# Mutations at a nanobody interface with dTDP-4-dehydrorhamnose 3,5-epimerase

The target is dTDP-4-dehydrorhamnose 3,5-epimerase from Hungatella.

Target sequence: MGGFKFEQCGNIEGLYLVEPQVFSDERGYNLEAYHAGSFRDAGLDMVFVQDNLSMSAKGTLRGMHFQKNYQQGKLVCVVSGEVFDAVVDIRDGSRTYGQWFGTVLSAETKNMLYVPEGFAHGFLVLSDTAVFMVS

Starting nanobody, numbered sequentially along the chain: QVQLVESGGGLVQAGGSLRLSCAASGFTGRILSVHWYRQAPGKEREWVAAIISNNGNTHYADSVKGRFTISRDNAKNTVYLQMNSLKPEDTAVYYCNVDTLGGGFDFSYYWGQGTQVTVSA

In silico complex, binder last:
Amino acid sequence: MGGFKFEQCGNIEGLYLVEPQVFSDERGYNLEAYHAGSFRDAGLDMVFVQDNLSMSAKGTLRGMHFQKNYQQGKLVCVVSGEVFDAVVDIRDGSRTYGQWFGTVLSAETKNMLYVPEGFAHGFLVLSDTAVFMVS
Amino acid sequence: QVQLVESGGGLVQAGGSLRLSCAASGFTGRILSVHWYRQAPGKEREWVAAIISNNGNTHYADSVKGRFTISRDNAKNTVYLQMNSLKPEDTAVYYCNVDTLGGGFDFSYYWGQGTQVTVSA
């Protein structure tokens, strides 16, 4: 395994917590946030065509933002700060239709969430500011 | 109507303990998570702790790890924040924040009015 750890979120098929391998020293850290071969070996065979990076401004209270995902899956990563990330399975015919999963994603833990298409997805910024990347 | 009522704040000496409560009522959807925030005078509101409703997992800001414990009583629909080893820096208004999922898979969040915690040196 190319250093990623994939854990299915409860019984919701296709939804994973993803832990990258982090290389650290006194200068900082380095990690692969995505590696196509490693994801394919874990059964996640996709092509990300766009990465979005956003920052919530310092000093503002940030609300939760939920959107339906009808496109290919998303990889969610927090580059700075902490967010509460929640998803709901709304795939037609899913055994887990209507079930949800939530967790705290943070820059400190570097954990990520892979969300398949057909989920509603939202997040709440917990820290004063957060930098949030969605692939 | 959705109501969040915080209680349990007060004046306590450094090193002491307080237990805050957040009683939730009037929700028509499912509660996803409950958070505690705090806001000291002249400071930005900061996140303190979270409890995730479906599995009970808890998360804490670094400044309170090991001293604060968030917990839940589902029968009473109440979330608690046990605050131990309190410091003057913990002085703030503490707010409960609840995230919900409605029947149409719409997400909402709600704030309480806050409860004052004052920690004297």

All structures and changes in binding are computed, not measured.

## The loops around target F84, V88 and W100

The first mutant changes the binder's L to M at position 32, N to S at position 55 and L to E at position 101. It is predicted to bind far more loosely than the parent sequence (the best design so far, here the starting one). Binder L32 originally rests against target F84 and W100, N55 grazes target F101, and L101 meets target V88. Charge beside that valine may be costly, but the mutant has no reliable pose to inspect.

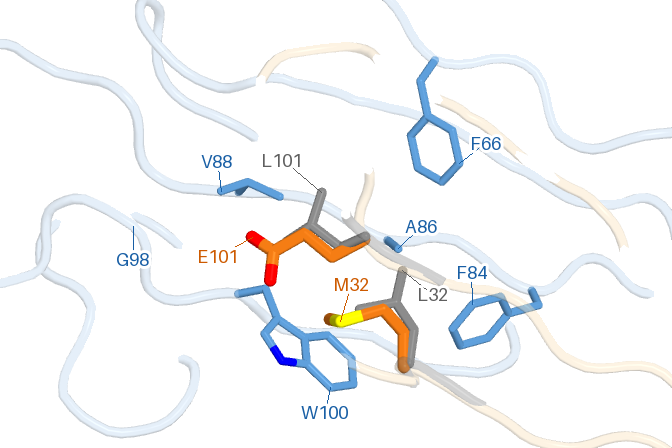
L to M at position 32 and L to E at position 101, overlaid on the parent pose near target F84, V88 and W100 (old side chains gray, new orange, target blue). Dashes in these pictures mark polar contacts in a single prediction; the description keeps to bonds found in a majority of the models.

The model suggests that L to F at positions 32 and 101, N to D at position 55 and F to Y at position 105 leave affinity far lower. In the parent sequence, F105 lies against target V88, I90 and G98, near both leucines. Larger rings may crowd this patch, although their placement is uncertain.

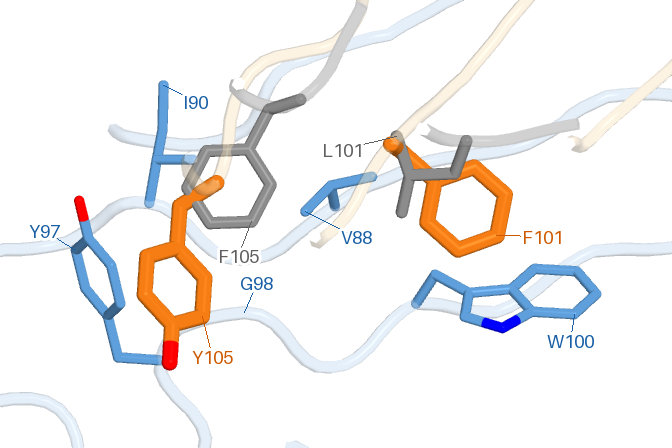
F to Y at position 105 and L to F at position 101, near target V88, I90 and W100.

The mutant with R to L at position 30, L to F at position 32 and H to L at position 35 should bind far less avidly. Leucine cannot reproduce the hydrogen bond from binder R30 to the target G98 backbone, and may disturb the packing of H35 against target F84 and L126. The new contacts are unresolved.

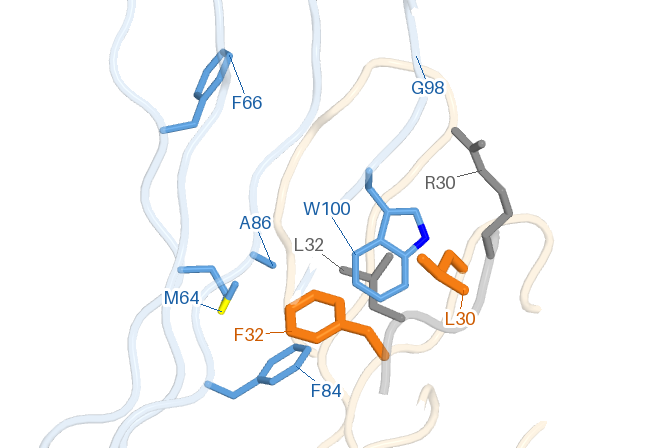
L to F at position 32 and R to L at position 30, near target F84, G98 and W100.

The sequence containing L to Y at position 32, I to Y at position 52 and N to I at position 54 is predicted to bind much more loosely. No dependable pose emerges. Binder L32 and I52 share target F84 and W100, where two tyrosines may not fit, and isoleucine lacks the amide of N54, which hydrogen-bonds to the target W100 backbone.

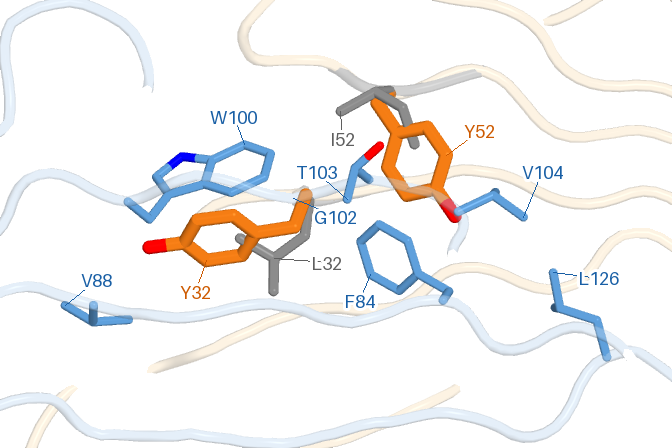
I to Y at position 52 and L to Y at position 32, overlaid on the parent pose near target F84 and W100.

Modelled affinity falls sharply with L to V at position 32, S to W at position 33 and N to L at position 54. Tryptophan may be too large where binder S33 meets target F84, and the N54 amide is again removed. Without a trustworthy pose, both explanations remain inferences.

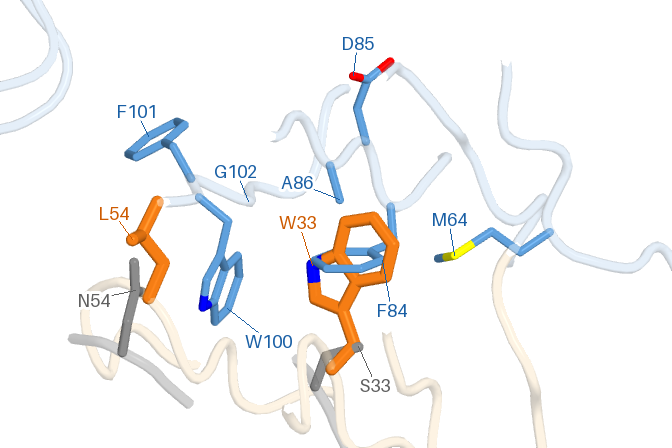
S to W at position 33 and N to L at position 54, overlaid on the parent pose near target F84 and W100.

## CDR3 and its neighbors

The mutant with L to I at position 32, F to Y at position 105 and F to L at position 107 should bind more avidly, and becomes the parent sequence. Binder I32 retains target F84 and W100, Y105 keeps target V88 and I90 but loses G98, and L107 trades target M64 for G122 and L124. Binder Y37, W47 and D99 gain contacts with target L61, E82 and L124, respectively. These conservative mutations may together let the nonpolar surfaces fit more broadly.

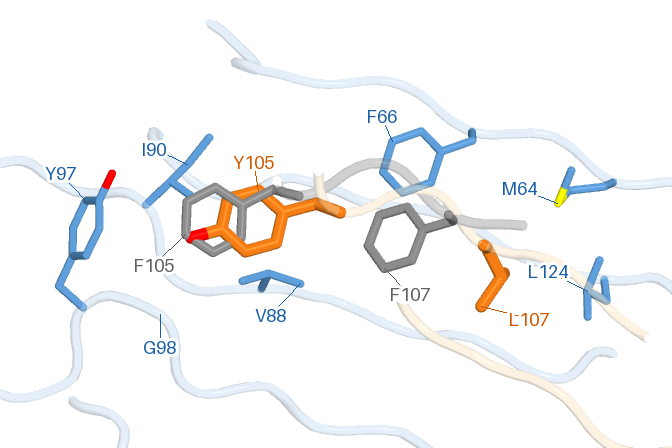
F to L at position 107 and F to Y at position 105, near target M64, V88, I90 and L124.

The sequence containing I to V at position 52, N to H at position 97 and D to R at position 99 is expected to bind far more loosely. Binder I52 previously touches target F84, W100 and G102, whereas N97 has no stable partner. A long, charged arginine may suit target L124 poorly, but the mutant cannot be placed reliably.

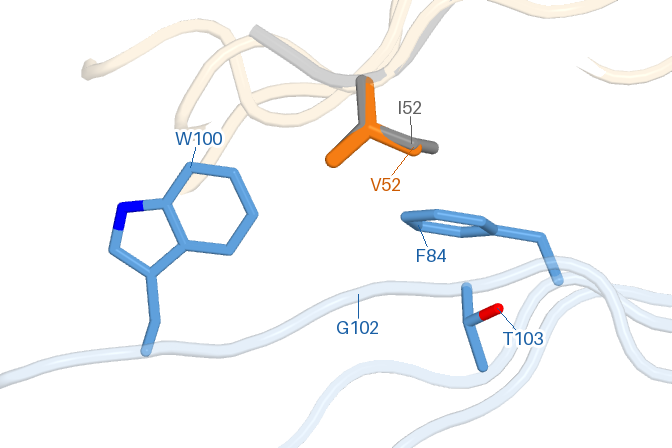
I to V at position 52, overlaid on the parent pose near target F84, W100 and G102.

The model suggests that I to H at position 32 and L to W at position 101 leave affinity much lower. The two aliphatic residues together cover target F84, V88 and W100. Histidine adds polarity and tryptophan bulk, and either could spoil that packing, though the new arrangement is uncertain.

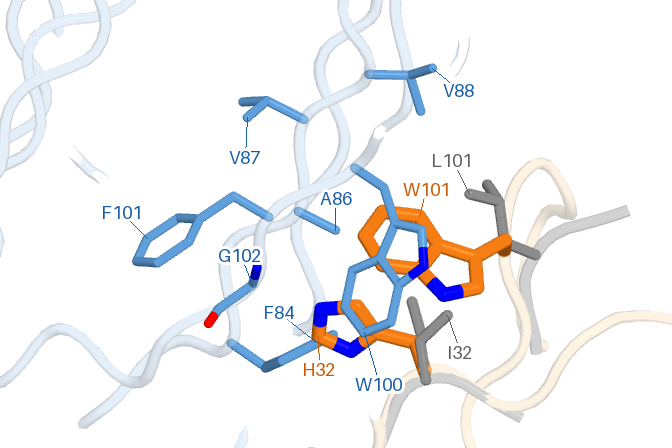
L to W at position 101 and I to H at position 32, overlaid on the parent pose near target F84, V88 and W100.

The mutant with S to Y at position 53, H to L at position 59, L to S at position 101 and Y to V at position 105 should bind far less avidly. In the parent sequence, S53 brushes target W100 and H59 meets target V104. Shortening binder L101 and Y105 plausibly uncovers target V88, but no credible pose is available to confirm this.

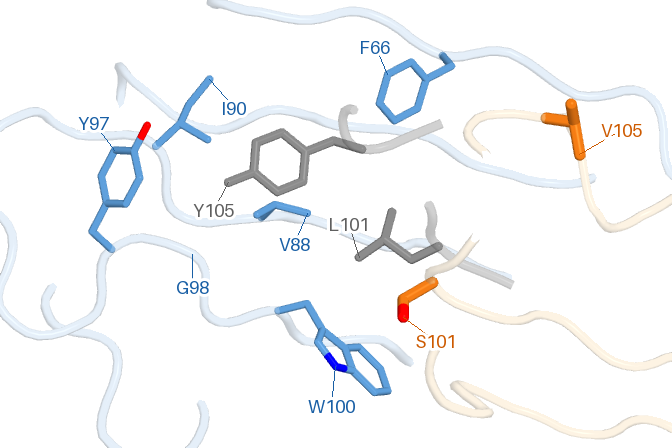
Y to V at position 105 and L to S at position 101, overlaid on the parent pose near target V88, I90 and W100.

## The surface around target L61 and R62

The sequence containing S to V at position 108 and Y to D at position 109 is predicted to bind much more loosely. Binder S108 has no persistent contact, but Y109 lies against target R62 and hydrogen-bonds to its backbone. Aspartate may lack the necessary reach and surface despite its complementary charge; its contacts are undetermined.

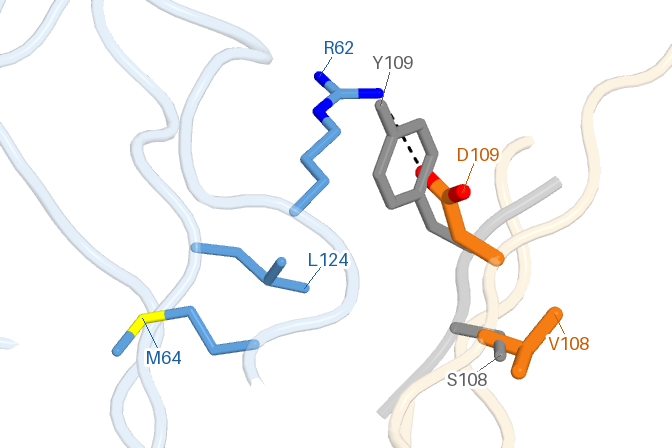
Y to D at position 109 and S to V at position 108, near target R62, M64 and L124.

Modelled affinity rises with I to P at position 31 and D to L at position 99, and both are carried forward. Binder P31 only grazes target W100, while position 99 moves from target L124 to L61 and F84, nonpolar partners that probably suit leucine better than a carboxylate. The pose also shifts: binder E44 gains a salt bridge and R45 a backbone hydrogen bond with target K58, and L101 reaches target M64. Binder H35, Y37 and W47 lose target L126, L61 and E82, respectively. Neither mutation can be credited alone.

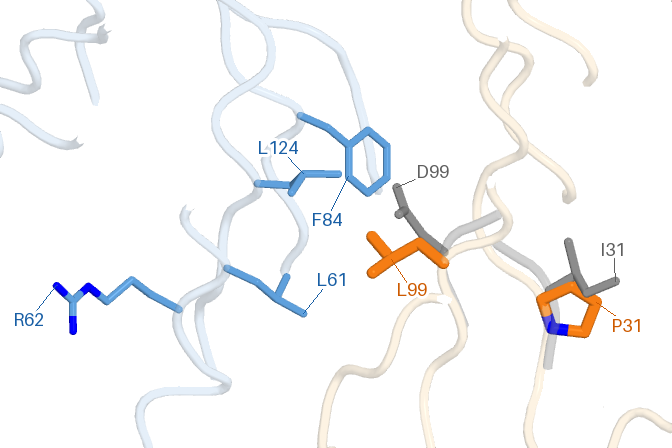
D to L at position 99 and I to P at position 31, near target L61, F84 and L124.

## CDR1 and CDR2 with the adjoining CDR3

The mutant with I to K at position 32, A to M at position 50 and H to N at position 59 should bind far less avidly. Binder A50 has no consistent contact, and H59 touches target V104. Lysine would bring charge against target F84 and W100, a plausible penalty, although the pose is unresolved.

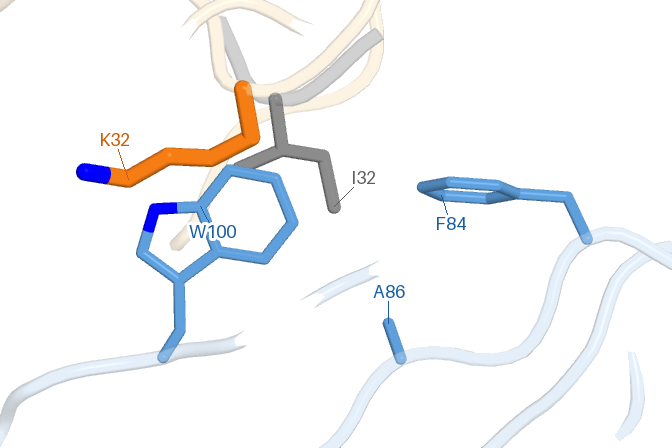
I to K at position 32, near target F84, A86 and W100.

The sequence containing I to T at position 32, N to F at position 54 and Y to V at position 105 is predicted to bind far more loosely. Binder T32 keeps the same partners but is more polar. Binder F54 contacts target W100 and F101 without the backbone hydrogen bond, and V105 exchanges target I90 for A120. Binder I52, L99 and L107 lose target W100, L61 and G122, respectively. These losses apparently outweigh a new salt bridge from binder K65 to target E108 and packing of L99 against target L124.

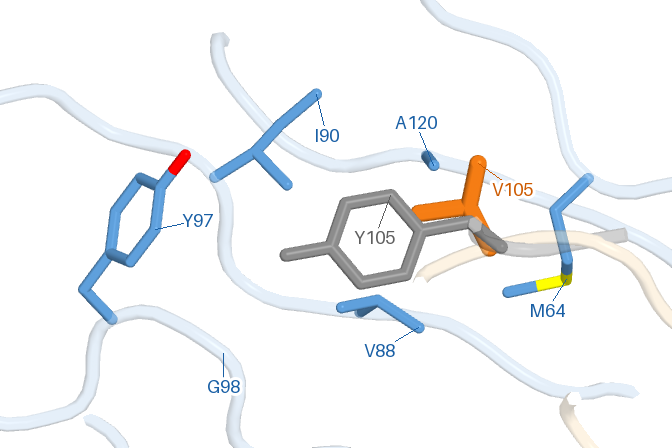
Y to V at position 105, near target M64, V88, I90 and A120.

The model suggests that I to V at position 32, S to V at position 53 and L to I at position 107 leave affinity lower. Binder V32 retains both aromatic partners, but V53 loses target W100 and I107 loses target G63 and G122. Binder L99 swaps target L61 for L124, while H35 and W47 gain target L126 and V104, respectively. Branching nearer the backbone may keep isoleucine from fitting against the glycines.

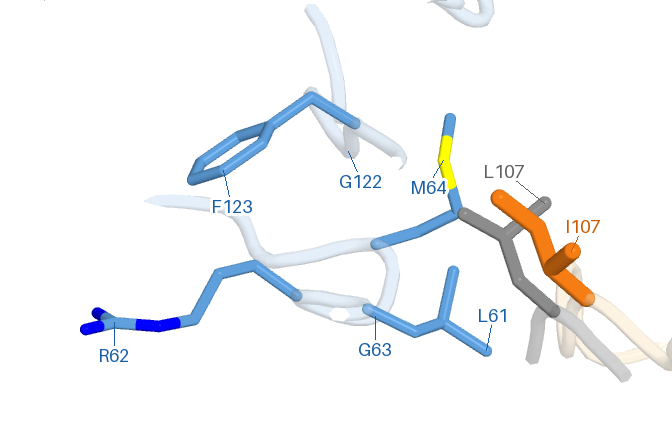
L to I at position 107, near target L61, G63, M64 and G122.

The mutant with R to I at position 30, I to V at position 52, S to Y at position 108 and Y to Q at position 109 should bind more avidly, and is retained. Binder V52 keeps target F84 and W100, and Q109 keeps target L61 and L124, while I30 and Y108 make only glancing contact. Hydrogen bonds to the target G98 and G59 backbones disappear, as does the contact of binder L107 with target G63. Binder E44 no longer sits near target D128, which may relieve repulsion, but the contacts do not clearly explain the gain.

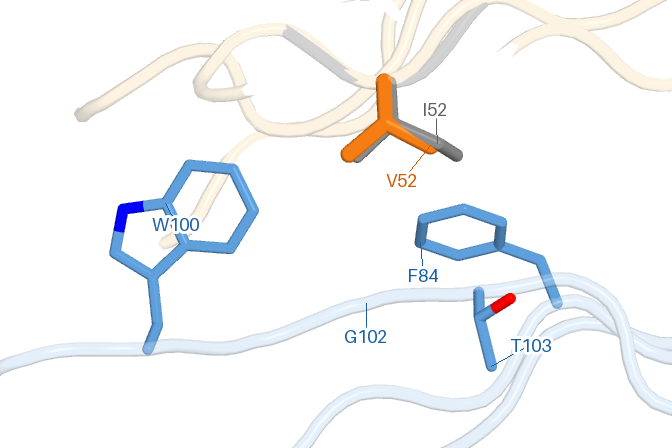
I to V at position 52, near target F84, W100 and G102.

## The complete interface

This last mutant is the best overall, with predicted binding far stronger than at the start.

Final sequence: QVQLVESGGGLVQAGGSLRLSCAASGFTGIPISVHWYRQAPGKEREWVAAIVSNNGNTHYADSVKGRFTISRDNAKNTVYLQMNSLKPEDTAVYYCNVLTLGGGYDLYQYWGQGTQVTVSA

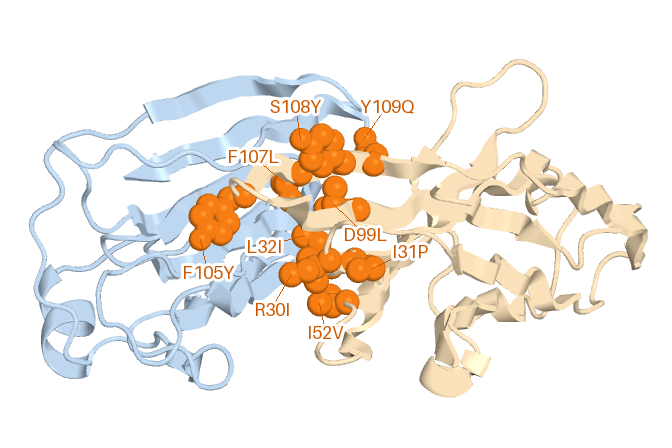
The final complex, with the target pale blue, the binder pale orange and side chains that differ from the start as orange spheres.

The predictions favor moderately sized aliphatic side chains on this target's nonpolar face: binder I32 and V52 against target F84 and W100, L99 against target L61 and F84, L101 against target M64, V88 and W100, and L107 against target L61, M64 and G122. The favored designs also keep an aromatic ring at binder position 105, a small S33, and N54 bonded to the target W100 backbone. In the final model, binder W47, H59 and Q109 extend the packing, and E44 and R45 engage target K58.

The predictions disfavor combinations that put charge, polarity or large rings at binder positions 32 and 101, arginine at 99, valine at 105, aspartate at 109, or a nonpolar residue at 54. Because every mutant carries several mutations, these preferences for single positions remain inferences.